# Side chains at the interface of a minibinder and a nucleotidyltransferase domain

The target was a nucleotidyltransferase domain-containing protein from *Pseudanabaena cinerea*.

Target sequence: MESKVLLQRIKEIVYEIEPTAQIFLYGSRARANARPDSDWDILILVDGVVNPSRRDRLRHQIYEIEWETGEVICSIIRSRQEWNTPRFQQTPFSKSIEKEAILL

Starting binder sequence: MSEDRRERRIRLRKRKLIRKIRYLLHELGLSSSEVAAEVYEEMELFAPMNGLKPSALEKFIDELLEEVASNGEDDVVEVLRALREIVREGQ

A model of the two together, with the target as the first chain:
Amino acid sequence: MESKVLLQRIKEIVYEIEPTAQIFLYGSRARANARPDSDWDILILVDGVVNPSRRDRLRHQIYEIEWETGEVICSIIRSRQEWNTPRFQQTPFSKSIEKEAILL
Amino acid sequence: MSEDRRERRIRLRKRKLIRKIRYLLHELGLSSSEVAAEVYEEMELFAPMNGLKPSALEKFIDELLEEVASNGEDDVVEVLRALREIVREGQ
């Protein structure tokens, strides 16, 4: 499946559930040095408190895309408010997102 | 035929889960208990979708432990042991 088509499907499904989400592509797909079988790494930031139910609704839709396409999509779902705290902003992950991520 | 596809799907889930554990621990700096709780959520979601009965979850985790233990990744092992305890308590 073309990268553009897959990313658009992810964006549409996430936006249906979480209209204010920010979706970042990171990892080898964002660095433009991915192999054909590389995972698709995405970070999803949503507003407010993230509980298990909110994560599960998003994960279920992403899992359906994986099931249909055979692609491997690894999602990390976090609160935007929590993400912006020093705890998460000082992580290696936050630095990687800042350096290389592509906002979808 | 569907059993072979199910086995391939389960192997994929194992690989993804280990990768996620490593990422949450090392890149996000979550504690072992935080990681175990989030991974348990994800496992509860994918298990029925892949025909993995609740009674088989402990074996699934034991297989992950076997694959990881030879690598010297003590922090990942700690997460998997915590996950196993969560599963045992839900039995």
């Amino acid at each position: 499946m073309e990268s553009k088509v897959l990313l658009q499907r992810i964006k549409e499904i996430v936006y249906e559930i979480e209209p204010t989400a920010q979706i970042f592509l990171y990892g080898s797909r964002a660095r433009a040095n991915a192999r054909p079988d590389s995972d698709w790494d995405i970070l999803i930031l949503v507003d407010g408190v993230v509980n298990p139910s909110r994560r599960d609704r998003l994960r279920h839709q992403i899992y359906e895309i994986e099931w249909e396409t055979g692609e491997v999509i690894c999602s990390i779902i976090r609160s935007r408010q929590e993400w912006n705290t020093p705890r998460f902003q000082q992580t290696p992950f936050s630095k990687s997102i800042e350096k290389e991520a592509i906002l979808l | 035929m569907s059993e072979d596809r199910r086995e391939r799907r389960i192997r994929l889930r194992k690989r993804k889960l280990i990768r996620k554990i490593r990422y949450l621990l090392h890149e996000l700096g979550l504690s072992s208990s935080e990681v175990a709780a989030e991974v348990y959520e994800e496992m509860e979601l994918f298990a029925p979708m892949n025909g993995l009965k609740p009674s088989a979850l402990e074996k699934f985790i034991d297989e992950l432990l076997e694959e990881v233990a030879s690598n010297g990744e003590d922090d990942v092992v700690e997460v998997l042991r915590a996950l196993r305890e969560i599963v045992r308590e839900g039995q």

All structures and binding effects described here were computed, not measured.

## The first helix and the target's aromatic patch

The first variant changed the binder with Arg9→Lys, Leu24→Met, Leu28→Gln and Glu34→Tyr. Arg9 had rested on target Trp67, Leu24 had grazed Arg78, Leu28 had lain against Phe88 and Phe93, and Glu34 had paired with Arg87. Predicted engagement faded sharply, so the starting design remained the baseline. No reliable complex emerged, although polar glutamine plausibly suited the aromatic patch poorly.

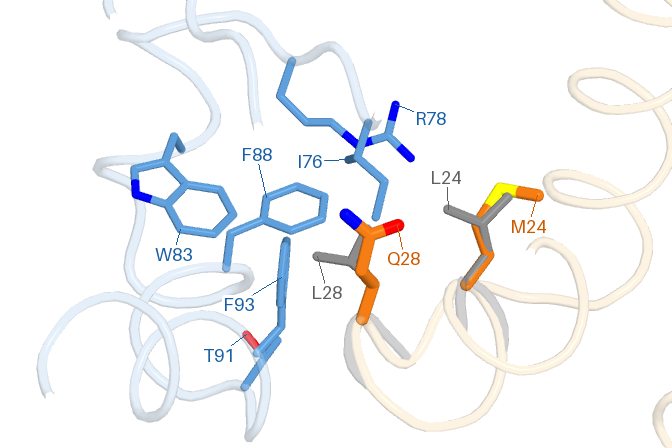
Leu28→Gln and Leu24→Met are overlaid on the earlier pose near target Ile76, Phe88 and Phe93, with old side chains gray, new ones orange and target residues blue. Only one of the repeated predictions is pictured each time, with dashes for its possible hydrogen bonds; the description keeps to bonds found in a majority of the models.

Next came Tyr23→Leu, Leu28→Arg, Glu41→Gln and Phe46→Asp. The binder's Tyr23 had touched target Tyr26, Ile76 and Phe93, and Leu28 the two phenylalanines. Glu41 had met Pro52, Arg55 and Arg59, and Phe46 had met Tyr63. The target was predicted to find this a far looser partner, and the baseline stood. The binding mode was uncertain, but placing charges at two hydrophobic contacts may have been costly.

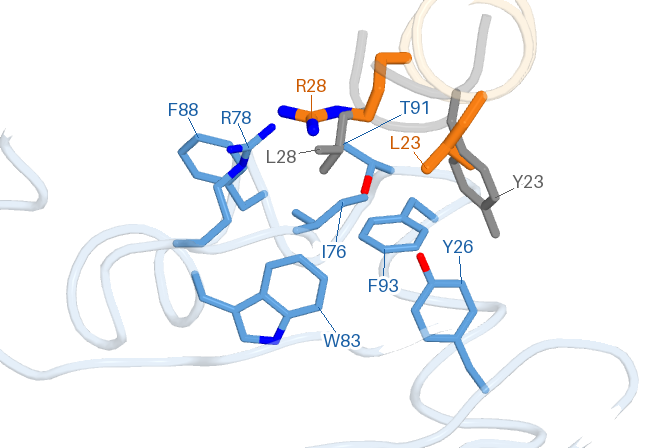
Leu28→Arg and Tyr23→Leu are shown near target Tyr26, Ile76, Phe88 and Phe93.

Tyr23→Asn was combined with Leu30→Val, Leu45→Gln and Met49→Ile. Beyond the Tyr23 site, binder Leu30 had covered target Phe88, Leu45 had lain on Arg59 and His60, and Met49 on His60 and Tyr63. Grafting these onto the baseline greatly loosened its modelled grip, and they were dropped. Asn23 hydrogen-bonded to target Tyr26 and Asp41, and Gln45 to the Asp56 backbone, but Val30 lost Phe88 and Ile49 kept only Tyr63. The polar bonds apparently did not repay the lost packing.

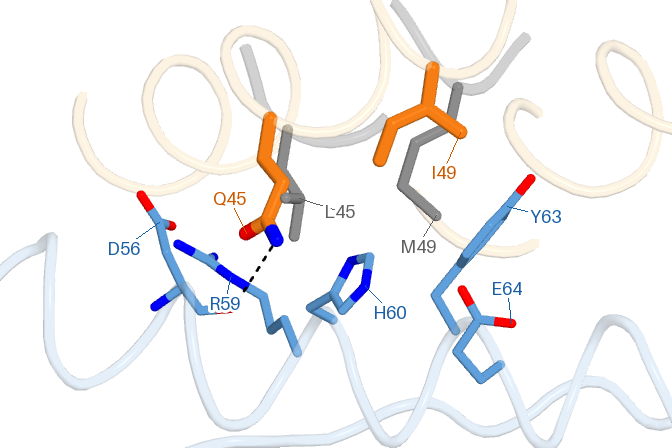
Leu45→Gln and Met49→Ile are shown with target Asp56, Arg59, His60 and Tyr63.

## The first helix and the target's acidic residues

Another variant carried Arg13→Tyr, Arg15→Trp, Arg19→Leu and Leu24→Tyr. The binder's arginines had formed salt bridges, Arg13 with target Glu66, Arg15 with Asp39, and Arg19 with Asp39 and Asp41, while Leu24 had only brushed Arg78. Predicted engagement fell steeply, and the variant was discarded. It could not be placed with confidence, perhaps because so much positive charge had been removed opposite acidic side chains.

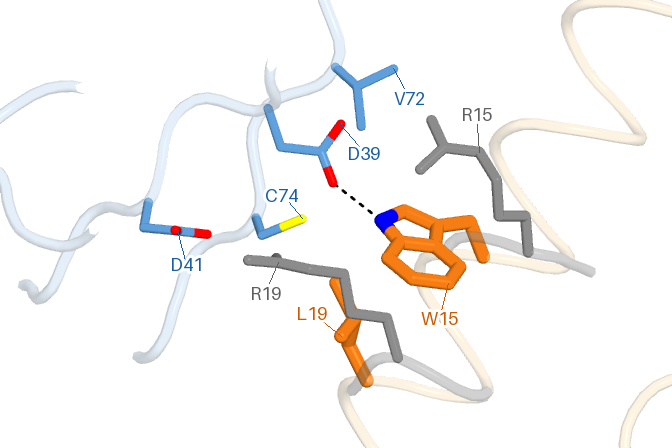
Arg19→Leu and Arg15→Trp are shown near target Asp39, Asp41, Val72 and Cys74.

Tyr23→Gln, Leu28→Ala and Glu41→Tyr altered the binder's two contacts around target Phe93 and its salt bridges to Arg55 and Arg59. The prediction was a much looser partner, leaving the baseline in place. There was no dependable structure to inspect, and either reduced hydrophobic surface or the missing carboxylate could have contributed.

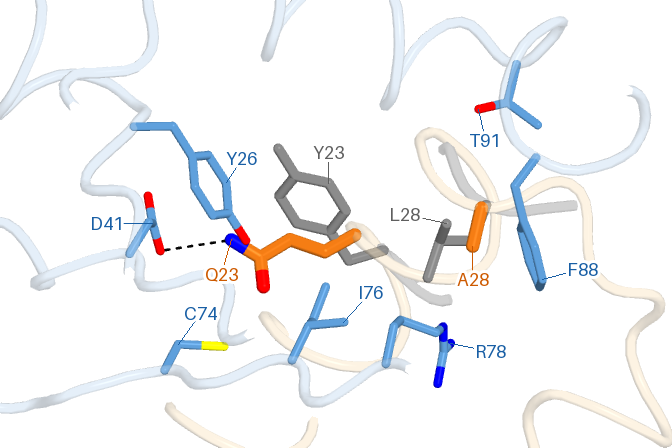
Leu28→Ala and Tyr23→Gln are shown near target Tyr26, Ile76 and Phe88.

Arg19→Asp came with Lys20→Leu, Phe46→Tyr and Met49→Val. Binder Arg19 had bridged target Asp39 and Asp41, and Lys20 had bonded to the Ser75 backbone close to the like-charged Arg59. Phe46 and Met49 had shared Tyr63. These changes greatly weakened the computed grip and were not kept. The arrangement was unresolved, but Asp19 would probably have been repelled by the target's aspartates.

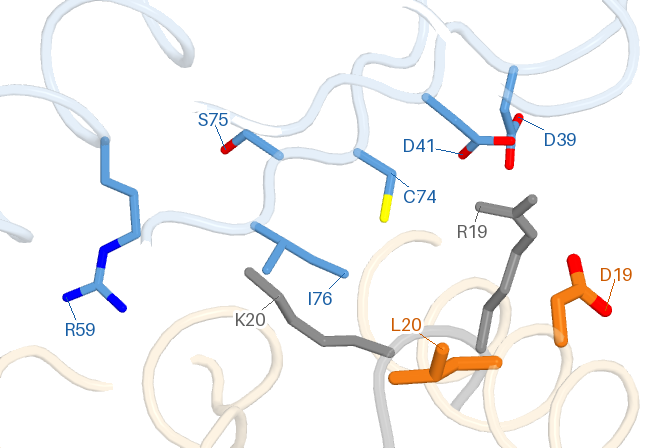
Arg19→Asp and Lys20→Leu are shown near target Asp39, Asp41, Arg59 and Ser75.

## The two ends of the first helix

The next binder changes were Arg9→Leu, Glu27→Phe, Leu30→Val and Asn50→Tyr. Arg9 had touched target Trp67, Glu27 had lain on Phe93 with a backbone-to-backbone hydrogen bond, Leu30 had covered Phe88, and Asn50 had bonded to Tyr63. Engagement was predicted to fade, and the baseline held. Leu9 and Phe27 preserved the old contacts, and Tyr50 reached Glu66 and Trp67. Val30 again lost Phe88, suggesting that valine was too short for this loop position.

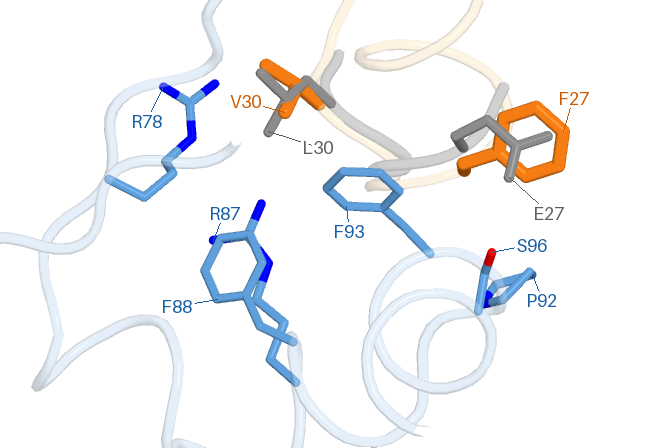
Glu27→Phe and Leu30→Val are shown with target Arg78, Phe88 and Phe93.

Arg19→Lys, Leu25→Lys and Glu27→Gln followed. The binder's Arg19 had paired with target Asp39 and Asp41, Leu25 had made no lasting contact, and Glu27 had engaged Phe93. The target was predicted to find this a tighter partner, and it became the baseline with all three changes. Lys19 kept both salt bridges and also leaned on Cys74, Gln27 retained the Phe93 contacts, and Lys25 stayed off the interface. Lysine may have fitted better while preserving the charge, though no change was tested alone.

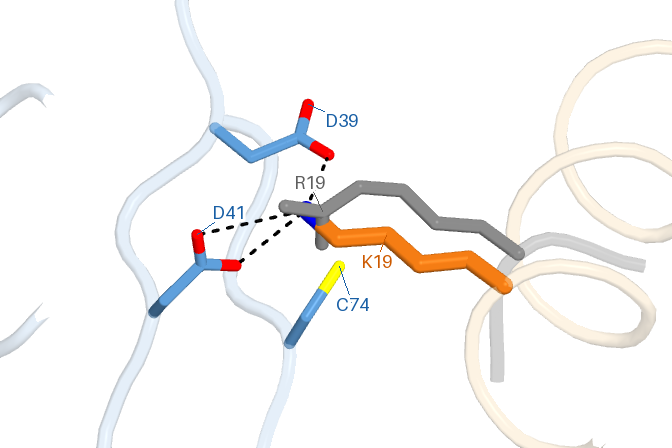
Arg19→Lys is shown with target Asp39, Asp41 and Cys74.

The new baseline received Arg13→Gln, Arg15→His, Gln27→Arg and Tyr40→Phe. Its Arg13 had touched target Tyr63 and Glu66, Arg15 had paired with Asp39, Gln27 had met Phe93, and Tyr40 had no regular partner. The modelled grip was essentially unchanged, and the changes were not adopted. Gln13 lost its salt bridge, His15 hydrogen-bonded to Asp39, and Arg27 added Pro92 and Ser96. Gains may have offset losses, and the Phe93 bond presumably persisted because it used only backbone atoms.

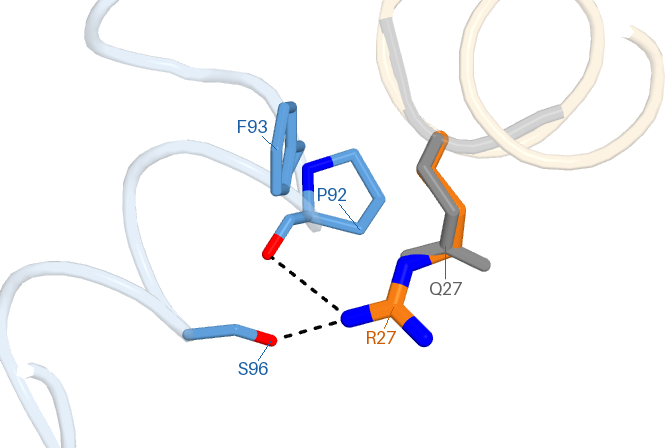
Gln27→Arg is shown with target Pro92, Phe93 and Ser96.

Lys19→Met was tried with Tyr23→Phe, Glu41→Asp and Asn50→Ser. Binder Lys19 had held target Asp39, Asp41 and Cys74, Tyr23 had touched Tyr26, Ile76 and Phe93, and Glu41 had bridged Arg55 and Arg59. Asn50 had no stable contact in this baseline. Predicted engagement weakened, and the variant was set aside. Phe23 lost target Tyr26, and neither Met19 nor the binder's Asp41 formed salt bridges, probably for lack of charge and reach, respectively.

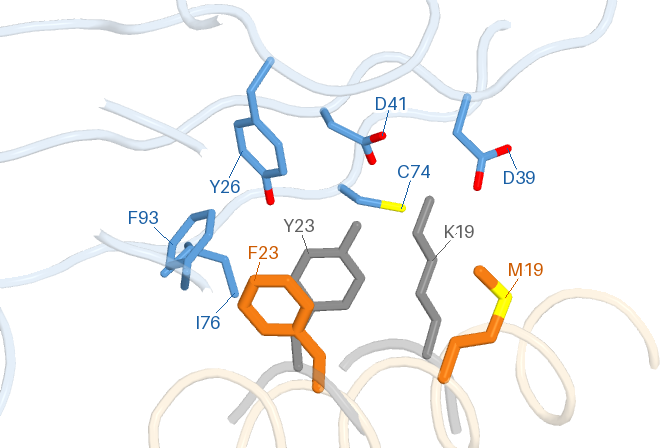
Tyr23→Phe and Lys19→Met are shown with target Tyr26, Asp39, Asp41, Ile76 and Phe93.

Met1→Glu, Lys16→Ser and Leu28→Ala were made together. The binder's Met1 had skimmed target Trp67, while Lys16 had paired with Glu66, lain along Val72 and Cys74, and bonded to the Ile73 backbone. Leu28 had touched Trp83, Phe88 and Phe93. A looser partner was predicted, so the baseline stayed. Glu1 settled against Trp67, but Ser16 only grazed the target and Ala28 kept just Phe93. Both small residues seemed unable to span their sites.

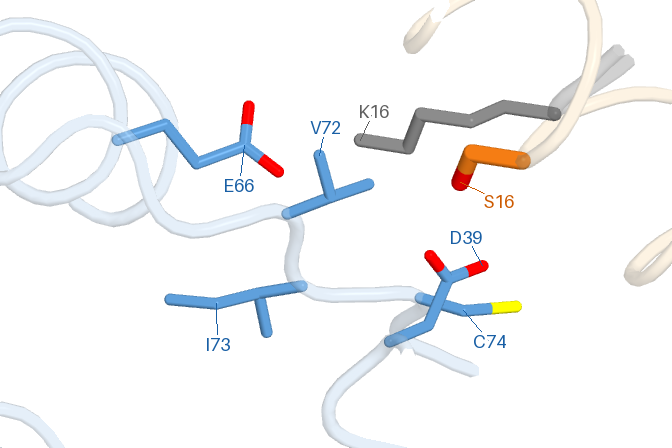
Lys16→Ser is shown with target Glu66, Val72, Ile73 and Cys74.

## The second helix and the target's arginines

One variant combined Tyr23→Met, Leu30→Met, Glu38→Asp and Glu41→Ile. Binder Tyr23 had sat by target Tyr26, Ile76 and Phe93, and Leu30 on Phe88. Glu38 had bridged Arg59 and Arg78, and Glu41 had bridged Arg55 and Arg59. The computed grip loosened greatly, and nothing was carried forward. Met23 lost Tyr26, Met30 lost Phe88, Asp38 exchanged Arg78 for Arg55, and Ile41 made only glancing contact. Thinner pairing with the arginines was one likely cost.

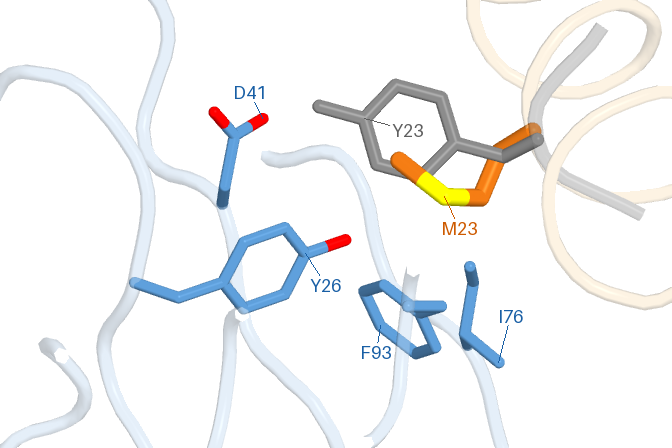
Tyr23→Met is shown with target Tyr26, Asp41, Ile76 and Phe93.

Lys19→Ala, Glu38→Arg, Glu42→Phe and Met49→Ser came next. Binder Lys19 had paired with the target's aspartates, both glutamates with Arg59, and Glu38 also with Arg78. Met49 had covered His60 and Tyr63. Predicted engagement dropped sharply, and the baseline remained. No trustworthy complex was obtained, but an arginine facing the target's own arginines would probably have been repelled.

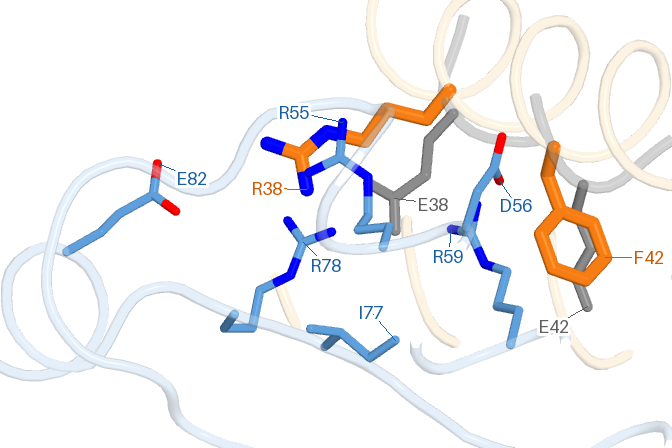
Glu42→Phe and Glu38→Arg are overlaid on the earlier pose near target Arg55, Arg59 and Arg78.

His26→Ser, Gly29→Asp and Leu45→Phe altered two faint binder contacts, with target Pro92 and Arg87, and a firmer one with Arg59 and His60. The target was expected to find this an about equally tight partner, and the baseline was retained. Ser26 made no lasting contact, Asp29 remained peripheral, and Phe45 lay on the same residues as leucine. That site apparently had room for a ring without clearly rewarding it.

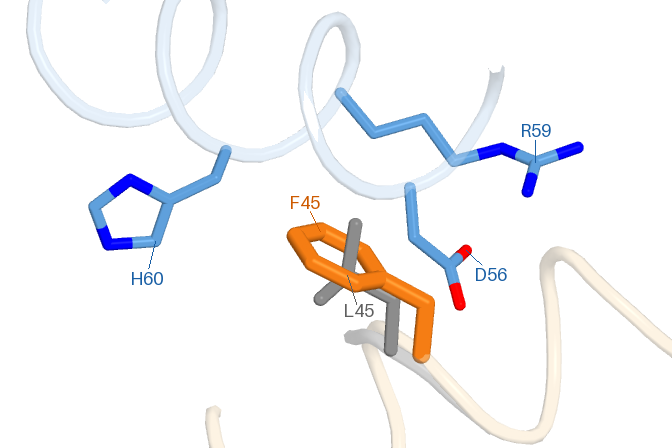
Leu45→Phe is shown with target Asp56, Arg59 and His60.

Leu45→Ile was then joined with Arg9→Ile, Leu30→Gln and Glu38→Asp. Binder Leu45 had touched target Arg59 and His60, Arg9 had touched Trp67, Leu30 had covered Phe88, and Glu38 had bridged Arg59 and Arg78. This set greatly loosened the predicted grip and was dropped. Ile9 kept Trp67 and Ile45 spread to Asp56 and Tyr63, but Gln30 left Phe88 to bond with Arg78. Binder Glu42 lost its salt bridge, and Asp38 again missed Arg78, suggesting that glutamate's length mattered.

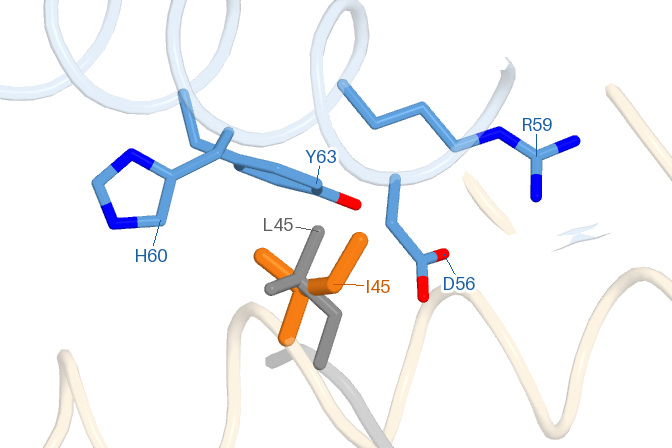
Leu45→Ile is shown with target Asp56, Arg59, His60 and Tyr63.

## Contacts across both helices

Lys19→Asn, Gln27→Ile, Glu34→Gln and Glu42→Tyr formed another variant. Binder Lys19 had paired with target Asp39 and Asp41, Gln27 had met Phe93, Glu34 had paired with Arg87, and Glu42 with Arg59. Modelled engagement faded steeply, leaving the baseline as it was. The docking was uncertain, possibly because salt-bridging residues on both helices had been neutralized at once.

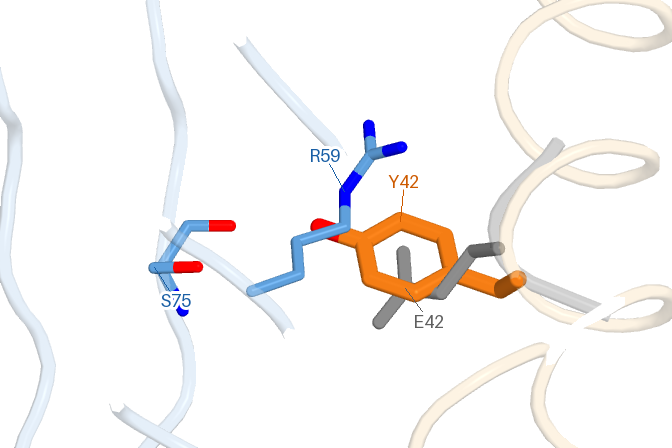
Glu42→Tyr is shown near target Arg59 and Ser75.

Arg13→Asn, Glu34→Lys and Glu41→Leu replaced binder residues that had formed salt bridges with target Glu66, with Arg87, and with Arg55 and Arg59, respectively. A far looser partner was predicted, and the variant was not kept. Asn13 bonded to Tyr63, Lys34 found no steady partner, and Leu41 touched only Pro52. Binder Leu30 also left Phe88. Every replacement of Glu41 had accompanied a predicted loss, suggesting that both its charge and its length were useful.

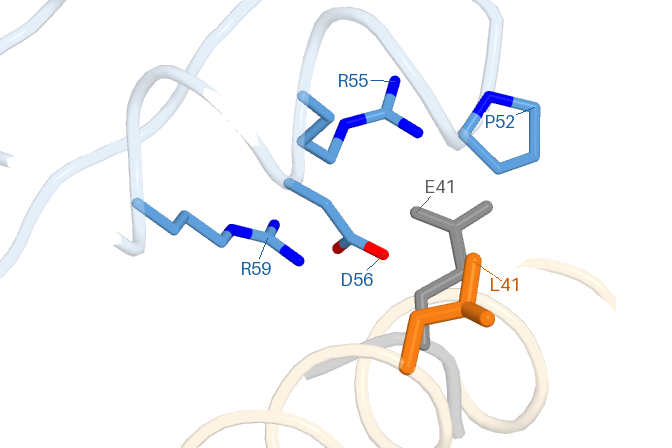
Glu41→Leu is shown with target Pro52, Arg55, Asp56 and Arg59.

Leu12→Val, Lys20→Thr, Tyr23→Ile and Pro48→Arg were introduced together. Binder Leu12 had rested on target Val72, Lys20 had bonded to the Ser75 backbone near Arg59, Tyr23 had touched Tyr26, Ile76 and Phe93, and Pro48 had no regular contact. Grafting these onto the baseline improved its predicted grip, and all were kept. Val12 and Ile23 preserved their predecessors' partners, Thr20 grazed Ile76, and Arg48 formed a salt bridge with Asp56. Elsewhere, binder Leu24 settled on Ile76, while Arg13 and Glu34 lost their salt bridges. The new ion pair and relief of repulsion near Arg59 may both have helped, but neither was isolated.

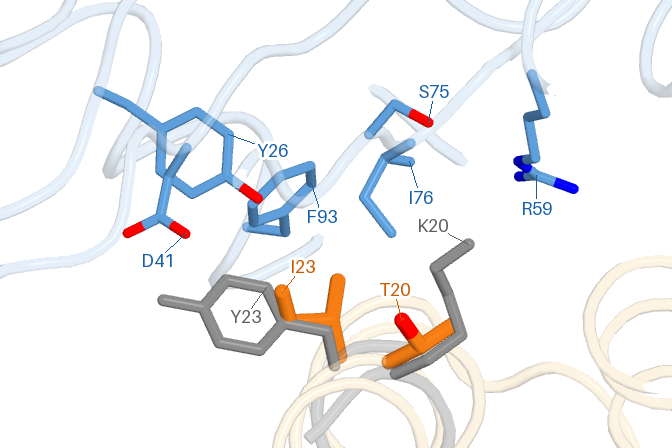
Tyr23→Ile and Lys20→Thr are shown with target Tyr26, Arg59, Ser75, Ile76 and Phe93.

## The whole interface

That last variant was the best overall, with a confidently modelled interface and far better predicted binding than the start. It carried Leu12→Val, Arg19→Lys, Lys20→Thr, Tyr23→Ile, Leu25→Lys, Glu27→Gln and Pro48→Arg.

Final binder sequence: MSEDRRERRIRVRKRKLIKTIRILKHQLGLSSSEVAAEVYEEMELFARMNGLKPSALEKFIDELLEEVASNGEDDVVEVLRALREIVREGQ

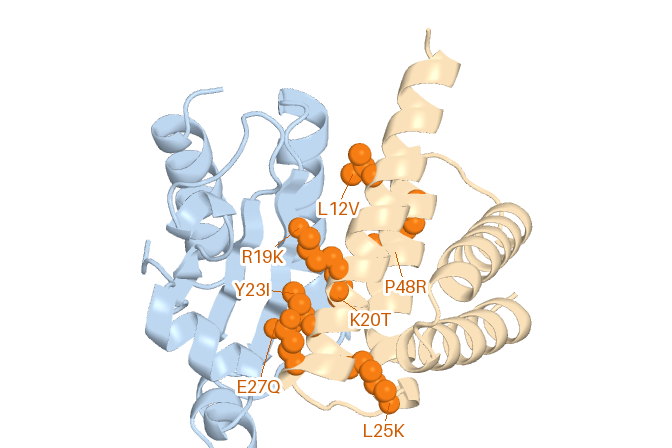
The final complex is shown with the target pale blue, the binder pale orange and the side chains that differ from the start as orange spheres.

On the binder's first helix, the predictions favored long, positive side chains at 16 and 19, facing target Glu66, Asp39 and Asp41. They also favored hydrophobic cover of the aromatic patch: isoleucine at 23 against Tyr26, Ile76 and Phe93, leucine at 28 against Phe93, and leucine at loop position 30 against Phe88. Hydrophobicity alone did not seem sufficient, since leucine, phenylalanine and methionine at 23 appeared only in variants predicted to be weaker.

On the second helix, they favored glutamates at 38, 41 and 42 opposite target Arg55, Arg59 and Arg78, hydrophobic residues at 45, 46 and 49 over His60 and Tyr63, and possibly arginine at 48 beside Asp56. Binder positions 13, 15, 27 and 45 tolerated some substitution. Although changes were always tested in groups, the predictions argued against neutralizing or reversing the central charges, shortening the glutamates, or placing small or polar residues over the target's aromatic rings.